Nanobody design against Yarrowia profilin

The target is profilin from an unclassified Yarrowia yeast, and the sequence used may be just one domain of it. The site spans a helix, a neighbouring strand and their adjoining loops. The binder is a 120-residue nanobody (VHH). Every structure and every effect on binding here is computed, not measured.

Target sequence: MSEIAKALDAMLQDSGELSGAIAMRPDYLCIGARGCAVPKDASHFAEAEKLFDADGCVSIDFKDYLVTLQKGQGVIIGVYRPK

Starting nanobody: QVKLQQSGGGLVQPGGSLRLSCAASESISRKYVRGWYRQAPGNQRELVATITDGGRIDYADSVKGRFTISRDNAKNTVYLQMNNLEPGDTAVYYCNLKIPLRPGMSAIYWGQGTQVTVSS

Predicted complex (target, then binder):
């Protein structure tokens, strides 16, 4: 939990190109959201579950952002970039 | 998972023709939009043409009457026939696939790009 929050904060601090970040459990329960990301976005991203590629990645055209979802060890991370 | 493989492209004289192809690695049973985009050096990527799963076609004004998008569903392939090419058509051409998930949300896949050069 606190490790997730630190990771999201670090991602936004380290990249000027990211507008937001979200962390989710494999069942798409939001466990952290930063910047333009809001917790309710997680339920929308569940619609993409069957579309992840072999590397555990999918690109989503979402509102005003390009969101990249990446599956990891017990977590799904989404990063938001302006279109 | 779907991958897009492009072919075609190359160097052609003004007034010439080229045909681009974009094969999807599997059939798409969902609603979709497939399209062609292009990006010239120093410019943003711009839409050229789209075709939906239902067959609706749209073109950018700059290519109407010269370019034709089409598809072969048996091969999971879309094509871009480019006629009367002009130097201004020089760009890297990308095909894409959008799969609508919800209003305002789509999964996006891109082909690798192919260079088209129109030069004397």
């Amino acid at each position: 939990m606190s490790e997730i929050a630190k990771a999201l904060d670090a991602m936004l601090q380290d990249s000027g190109e990211l507008s937001g970040a979200i962390a989710m459990r494999p069942d798409y329960l939001c466990i952290g959201a930063r910047g333009c990301a809001v917790p309710k976005d997680a339920s929308h991203f569940a619609e993409a579950e069957k579309l992840f590629d072999a590397d555990g990645c999918v690109s989503i055209d979402f509102k005003d952002y390009l969101v990249t979802l990446q599956k990891g060890q017990g977590v799904i991370i989404g990063v938001y970039r302006p279109k | 998972q779907v991958k897009l493989q492009q072919s075609g492209g190359g160097l052609v004289q003004p007034g010439g023709s080229l045909r681009l192809s974009c094969a999807a690695s599997e059939s798409i049973s969902r609603k979709y939009v497939r399209g062609w985009y292009r990006q010239a050096p120093g410019n943003q990527r711009e839409l050229v043409a789209t075709i939906t799963d239902g067959g609706r076609i749209d073109y950018a004004d700059s290519v109407k009457g010269r370019f034709t998008i089409s598809r072969d569903n048996a091969k999971n392939t879309v094509y871009l026939q480019m006629n009367n090419l002009e130097p201004g058509d020089t760009a890297v051409y990308y095909c894409n696939l959008k799969i609508p998930l919800r209003p305002g949300m789509s999964a996006i896949y891109w082909g690798q790009g192919t260079q088209v050069t129109v030069s004397s």

Residues are numbered sequentially along each chain, without an antibody numbering scheme. The target's helix presents His44, Phe45, Glu47, Ala48 and Leu51, and its strand presents Val58 through Phe62, followed by Lys63.

The starting nanobody meets this surface mainly through its CDR3 loop. Its Gly104, Ser106 and Ile108 form backbone hydrogen bonds with target Lys63, Asp61 and Ser59, respectively. Its Lys98 and Arg102 form salt bridges with target Asp61 and Glu47, while its Ile99, Leu101 and Met105 supply nonpolar packing. From the framework, Gln1 touches target Asp53 and Ala54.

Every swap is in the nanobody. Each mutant is made from and compared with the working design, the best one so far.

1. Leucine in place of Ile108 improves predicted binding. Both residues make a backbone hydrogen bond with target Ser59 and rest against target Asp61, so the contacts do not explain the gain. Leucine branches farther from the backbone and may fit this spot more easily. The mutant becomes the working design.

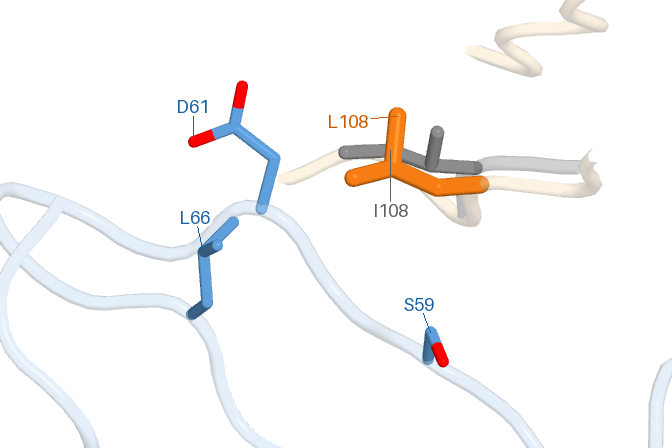
Leucine (orange) in place of Ile108 (gray), with target Ser59, Asp61 and Leu66 in blue. Here and below, any dashes link polar atoms that lie close in one sampled model; the text counts only contacts that most of the models share.

2. With phenylalanine in place of Ser106, the mutant scores below the working design. The backbone hydrogen bond to target Asp61 survives, and the new residue also presses against that aspartate. A bulky nonpolar ring is probably a poor neighbour for a carboxylate, which prefers water or polar partners. Ser106 stays.

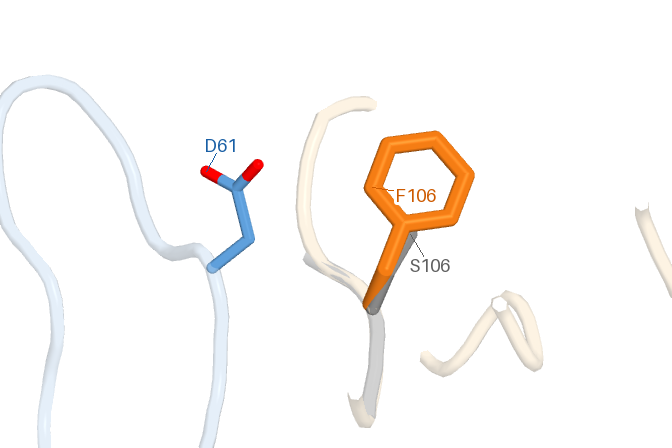
Phenylalanine in place of Ser106, beside target Asp61.

3. Proline in place of Leu108 is expected to hurt binding. Proline still touches target Asp61, but it has no amide hydrogen to donate, and the backbone bond with target Ser59 disappears. The salt bridges to target Asp61 and Glu47 go too, as does the backbone bond to target Lys63, suggesting a disturbance that spreads along the loop. Leu108 is retained.

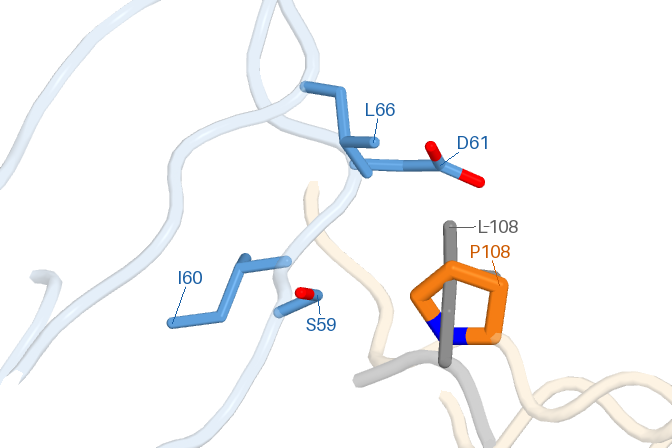
Proline in place of Leu108, with target Ser59, Ile60, Asp61 and Leu66.

4. Valine in place of Leu101, together with glutamate in place of Tyr109, gives a poorer predicted binder. Leucine lies against target Ala48 and Leu51, whereas the shorter valine meets Glu47. Glutamate only grazes target Leu51, losing tyrosine's hydrogen bond to that backbone, and the nanobody's Gln1 lets go of target Ala54. Either swap could be responsible, and neither is kept.

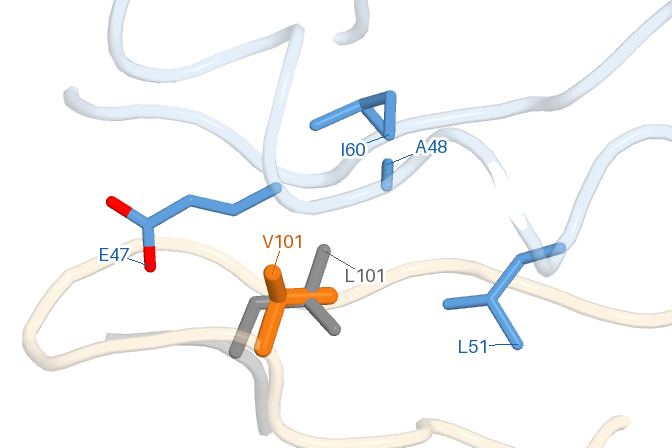
Valine in place of Leu101, with target Glu47, Ala48, Leu51 and Ile60.

5. Tyrosine in place of Leu101 greatly reduces predicted binding. The ring keeps leucine's contacts with target Ala48 and Leu51 and also reaches Glu47 and Ile60. Elsewhere the nanobody's Gln1 and Arg102 gain contacts, but its Gly104 loses the backbone bond to target Lys63. The larger residue may push the loop out of position even while touching more of the target. Leucine stays.

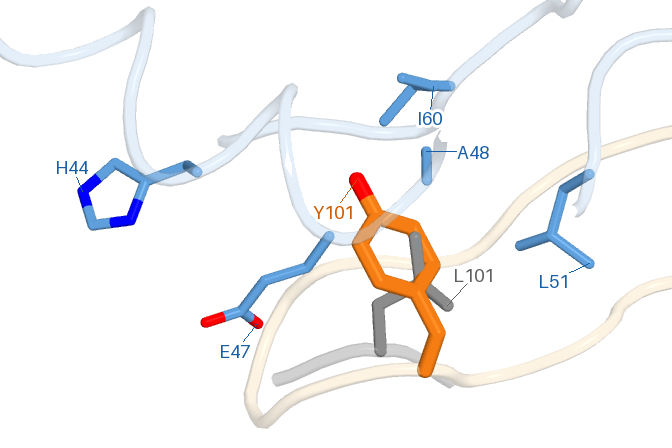
Tyrosine in place of Leu101, among target His44, Glu47, Ala48, Leu51 and Ile60.

6. The mutant with tryptophan in place of Gly104 is superior by the score. Glycine offers only a backbone bond to target Lys63; tryptophan preserves it and lies against target His44, Phe62 and Lys63. The nanobody's Arg102 gives up target His44, and both it and Met105 now rest against Glu47. The gain plausibly comes from the broad indole covering aromatic surface that glycine cannot reach. Trp104 joins the working design.

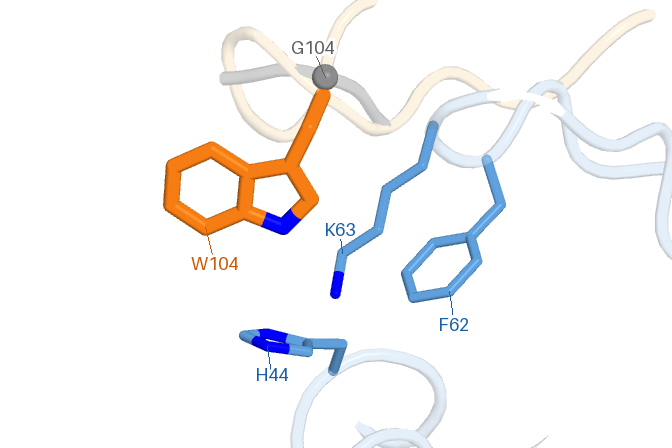
Tryptophan in place of Gly104, with target His44, Phe62 and Lys63.

7. Aspartate in place of Tyr109 makes a much poorer predicted binder. Tyrosine reaches the backbone of target Leu51, while aspartate finds no lasting contact, although the nanobody's Lys98 adds packing against target Asp61. Likely costs are the missing ring and a new negative charge near an already acidic site. The swap is dropped.

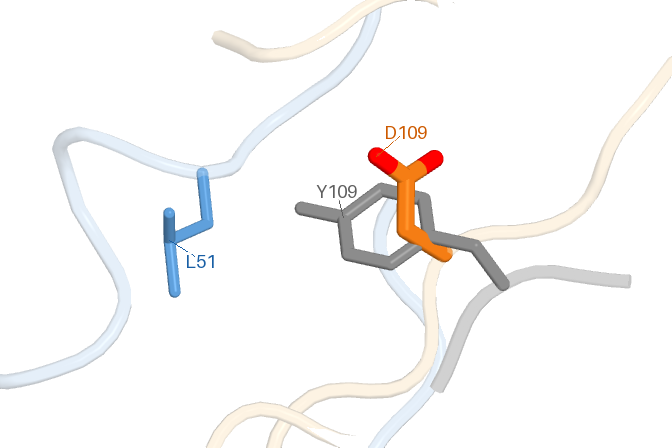
Aspartate in place of Tyr109, shown with target Leu51.

8. With alanine in place of Arg102, predicted binding is sharply reduced. Arginine lies along target Glu47 and pairs with its charge, whereas alanine makes no stable contact. A new hydrogen bond from the nanobody's Gln1 to the backbone of target Phe52 does not make up the difference. The long, positive side chain appears important, and Arg102 remains.

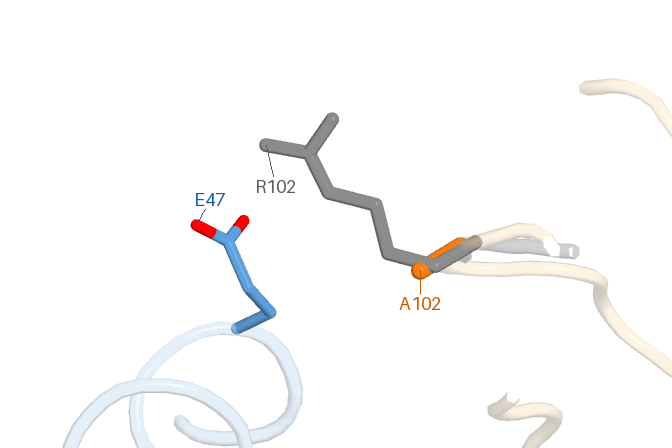
Alanine in place of Arg102, shown with target Glu47.

9. Glutamine in place of Ala107 scores far below the working design. Alanine just brushes target Leu51, Val58, Ser59 and Ile60. Glutamine sits against Leu51 and new contacts appear nearby, but the nanobody's Leu101 loses target Ala48, Arg102 loses its packing on Glu47, and Tyr109 loses its hydrogen bond. There may be too little room between helix and strand for a long polar side chain. Ala107 stays.

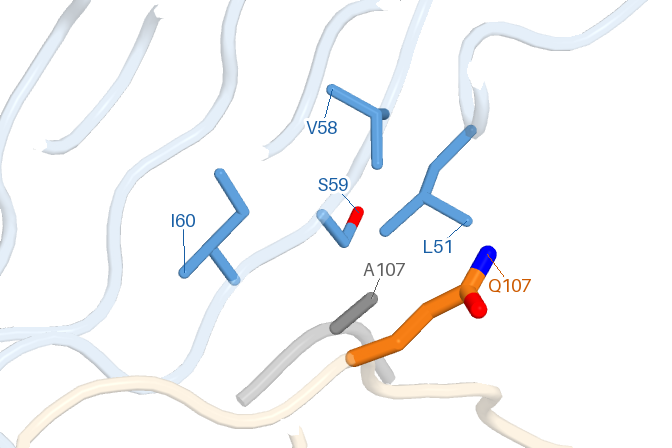
Glutamine in place of Ala107, with target Leu51, Val58, Ser59 and Ile60.

10. Lysine in place of Trp104 and tyrosine in place of Met105 are together expected to hurt binding badly. The old pair covers target His44, Glu47, Ile60, Phe62 and Lys63. The mutant cannot be placed reliably on the target, so there are no new contacts to compare. Disrupted packing is a reasonable guess, but the two effects cannot be separated. Both swaps are discarded.

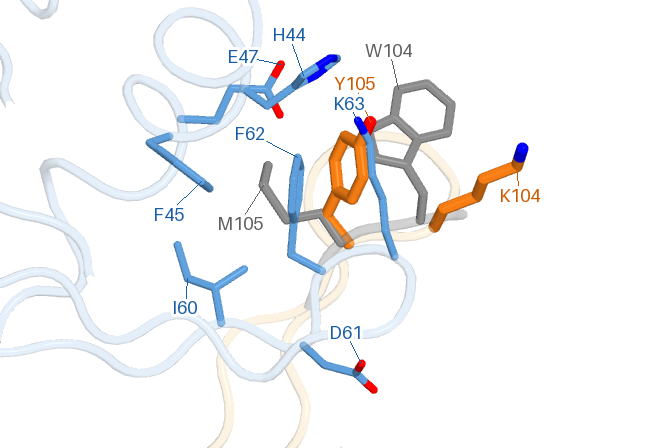
Lysine in place of Trp104 and tyrosine in place of Met105, with target residues including His44, Ile60, Phe62 and Lys63.

11. A mutant carrying glutamate in place of Ser106 and leucine in place of Tyr109 is inferior by the score. Glutamate keeps the backbone bond to target Asp61 but brings a like charge up against it. Leucine lacks tyrosine's contact with target Leu51, and the nanobody's Arg102 and Met105 stop packing against target Glu47. Repulsion and the lost ring may both contribute. Neither swap goes forward.

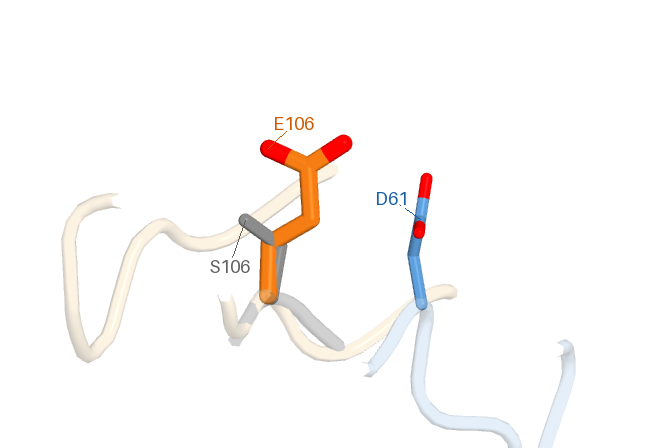
Glutamate in place of Ser106, beside target Asp61.

12. Proline in place of Tyr109 strongly reduces predicted binding. Where the working design sets tyrosine by the backbone of target Leu51, the mutant yields no dependable bound arrangement. Proline removes the aromatic ring and restricts the backbone right beside the nanobody's Leu108, which could upset pairing with the target strand. Tyr109 is retained.

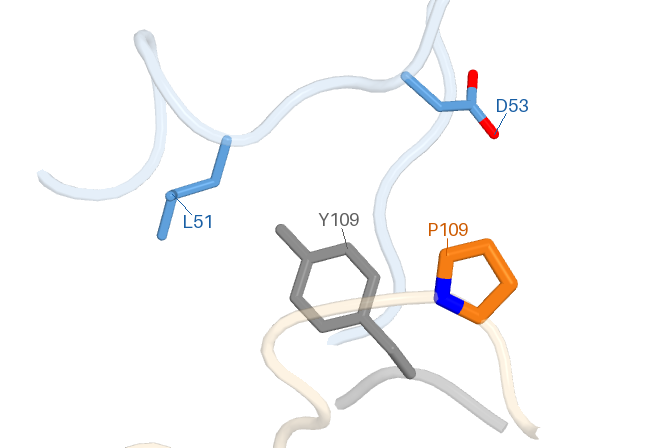
Proline in place of Tyr109, overlaid on the earlier design's pose, with target Leu51 and Asp53.

13. With leucine in place of Met105, the nanobody is a poorer predicted binder. Both residues touch target His44, Ile60 and Phe62, and leucine trades Glu47 for Phe45. The nanobody's Trp104 and Ala107 even gain contacts, so the loss has no obvious cause. Methionine's flexible, unbranched chain may simply follow this surface better, and it stays.

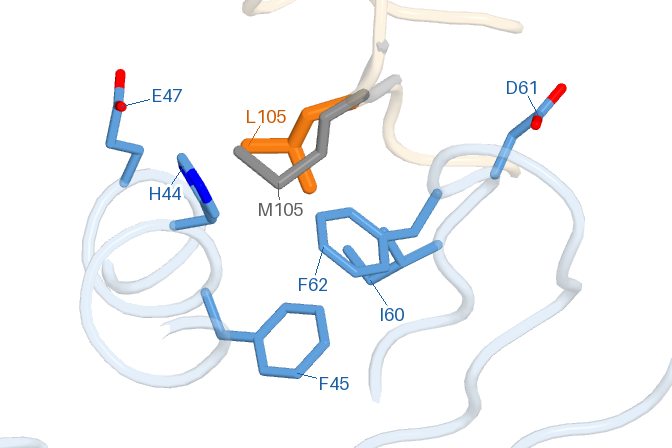
Leucine in place of Met105, with target residues including His44, Phe45, Ile60 and Phe62.

14. Phenylalanine in place of Tyr109 leaves predicted binding essentially unchanged. Without the hydroxyl, the hydrogen bond to the backbone of target Leu51 is gone, and the ring only skims that residue. Set beside the aspartate and proline mutants, this suggests that the ring matters more than the hydrogen bond. The working design keeps tyrosine.

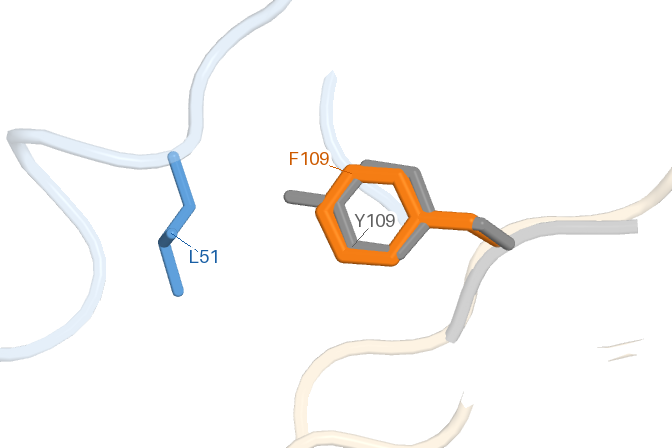
Phenylalanine in place of Tyr109, shown with target Leu51.

15. Tyrosine in place of Leu101, combined with proline in place of Trp104, is far inferior by the score. The mutant's position on the target is too uncertain for its contacts to be read. Tyrosine alone already fares badly in mutant 5, while proline removes the indole that covers target His44 and Phe62 and could disturb the backbone bond to Lys63. Proline's own share is unknown, and neither swap is kept.

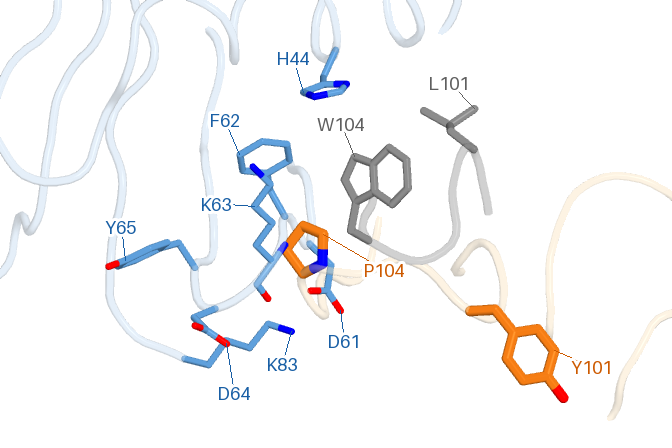
Tyrosine in place of Leu101 and proline in place of Trp104, overlaid on the earlier design's pose, with target residues including His44, Phe62 and Lys63.

16. Serine in place of Met105 is expected to hurt binding severely. Methionine spans helix and strand, touching target His44, Glu47, Ile60 and Phe62; with serine, no trustworthy complex emerges. A small polar residue presumably cannot fill this largely hydrophobic patch, which points to Met105 as an anchor. It remains in place.

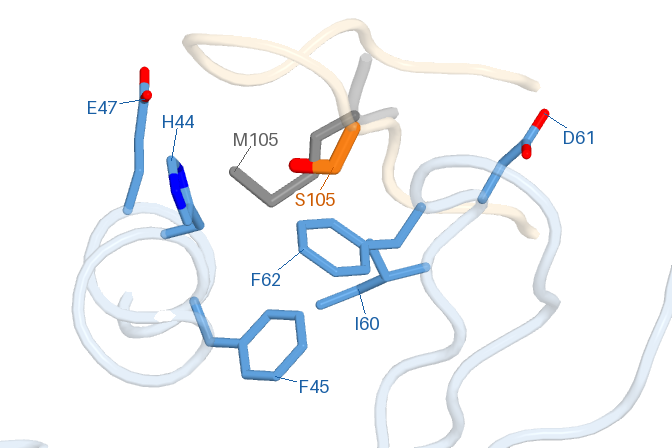
Serine in place of Met105, with target residues including His44, Glu47, Ile60 and Phe62.

17. Asparagine in place of Arg102 scores far below the working design. Short and neutral, it makes only glancing contact with target His44 and Glu47 and forms no salt bridge. The nanobody's Met105 also loses touch with Glu47. Together with the alanine result, this implies that the position needs reach and positive charge. Arg102 stays.

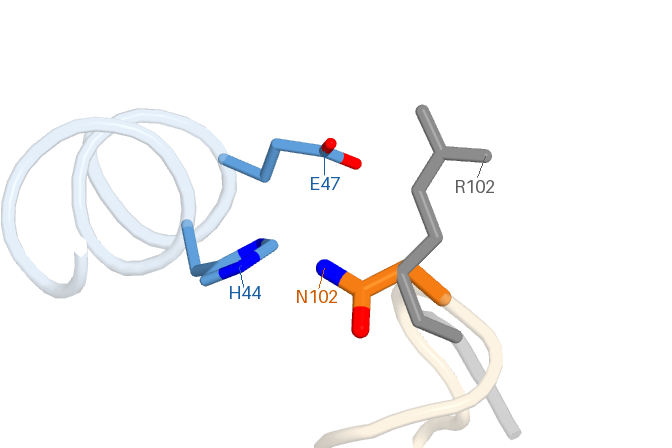
Asparagine in place of Arg102, with target His44 and Glu47.

18. Phenylalanine in place of Pro100 and isoleucine in place of Leu101 give a better predicted binder. Neither residue at position 100 holds a contact with the target, and isoleucine meets target Ala48 and Leu51 just as leucine does. The nanobody's Ala107 settles against target Leu51, while Met105 leaves Glu47. A subtle change in loop shape may be at work, but neither swap can be credited alone. Both are carried forward.

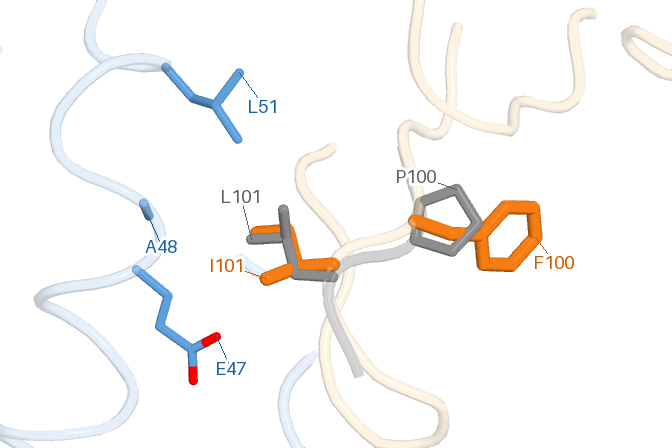
Phenylalanine in place of Pro100 and isoleucine in place of Leu101, with target Glu47, Ala48 and Leu51.

Mutant 18 is the best design overall, differing from the start by Phe100, Ile101, Trp104 and Leu108. It scores far above the starting nanobody, and its interface is predicted with confidence.

Final nanobody: QVKLQQSGGGLVQPGGSLRLSCAASESISRKYVRGWYRQAPGNQRELVATITDGGRIDYADSVKGRFTISRDNAKNTVYLQMNNLEPGDTAVYYCNLKIFIRPWMSALYWGQGTQVTVSS

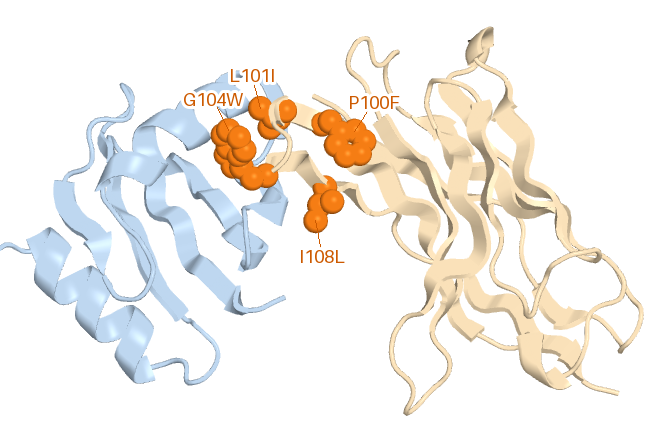
The whole final complex, with the target in pale blue, the nanobody in pale orange and the side chains that differ from the start as orange spheres.

For this target, the predictions favor a CDR3 that pairs backbone to backbone with the strand while its side chains cover the adjacent helix. Nanobody positions 104, 106 and 108 provide that pairing, with target Lys63, Asp61 and Ser59. Tryptophan at 104 and flexible methionine at 105 suit the patch around target His44, Phe45, Ile60 and Phe62. Leucine is preferred at 108, and a medium aliphatic residue at 101, isoleucine or leucine, fits against target Ala48 and Leu51.

Around this core, the predictions favor arginine at nanobody position 102 for target Glu47, small residues at 106 and 107, and an aromatic ring at 109, with or without its hydroxyl. The nanobody's Lys98 pairs with target Asp61 but is never varied, and Phe100 is supported only in combination with Ile101. The predictions argue against proline in or beside the paired stretch, a bulky ring at 101 or 106, a long polar residue at 107, shorter replacements for Arg102 or Met105, and negative charge at 109 and probably at 106.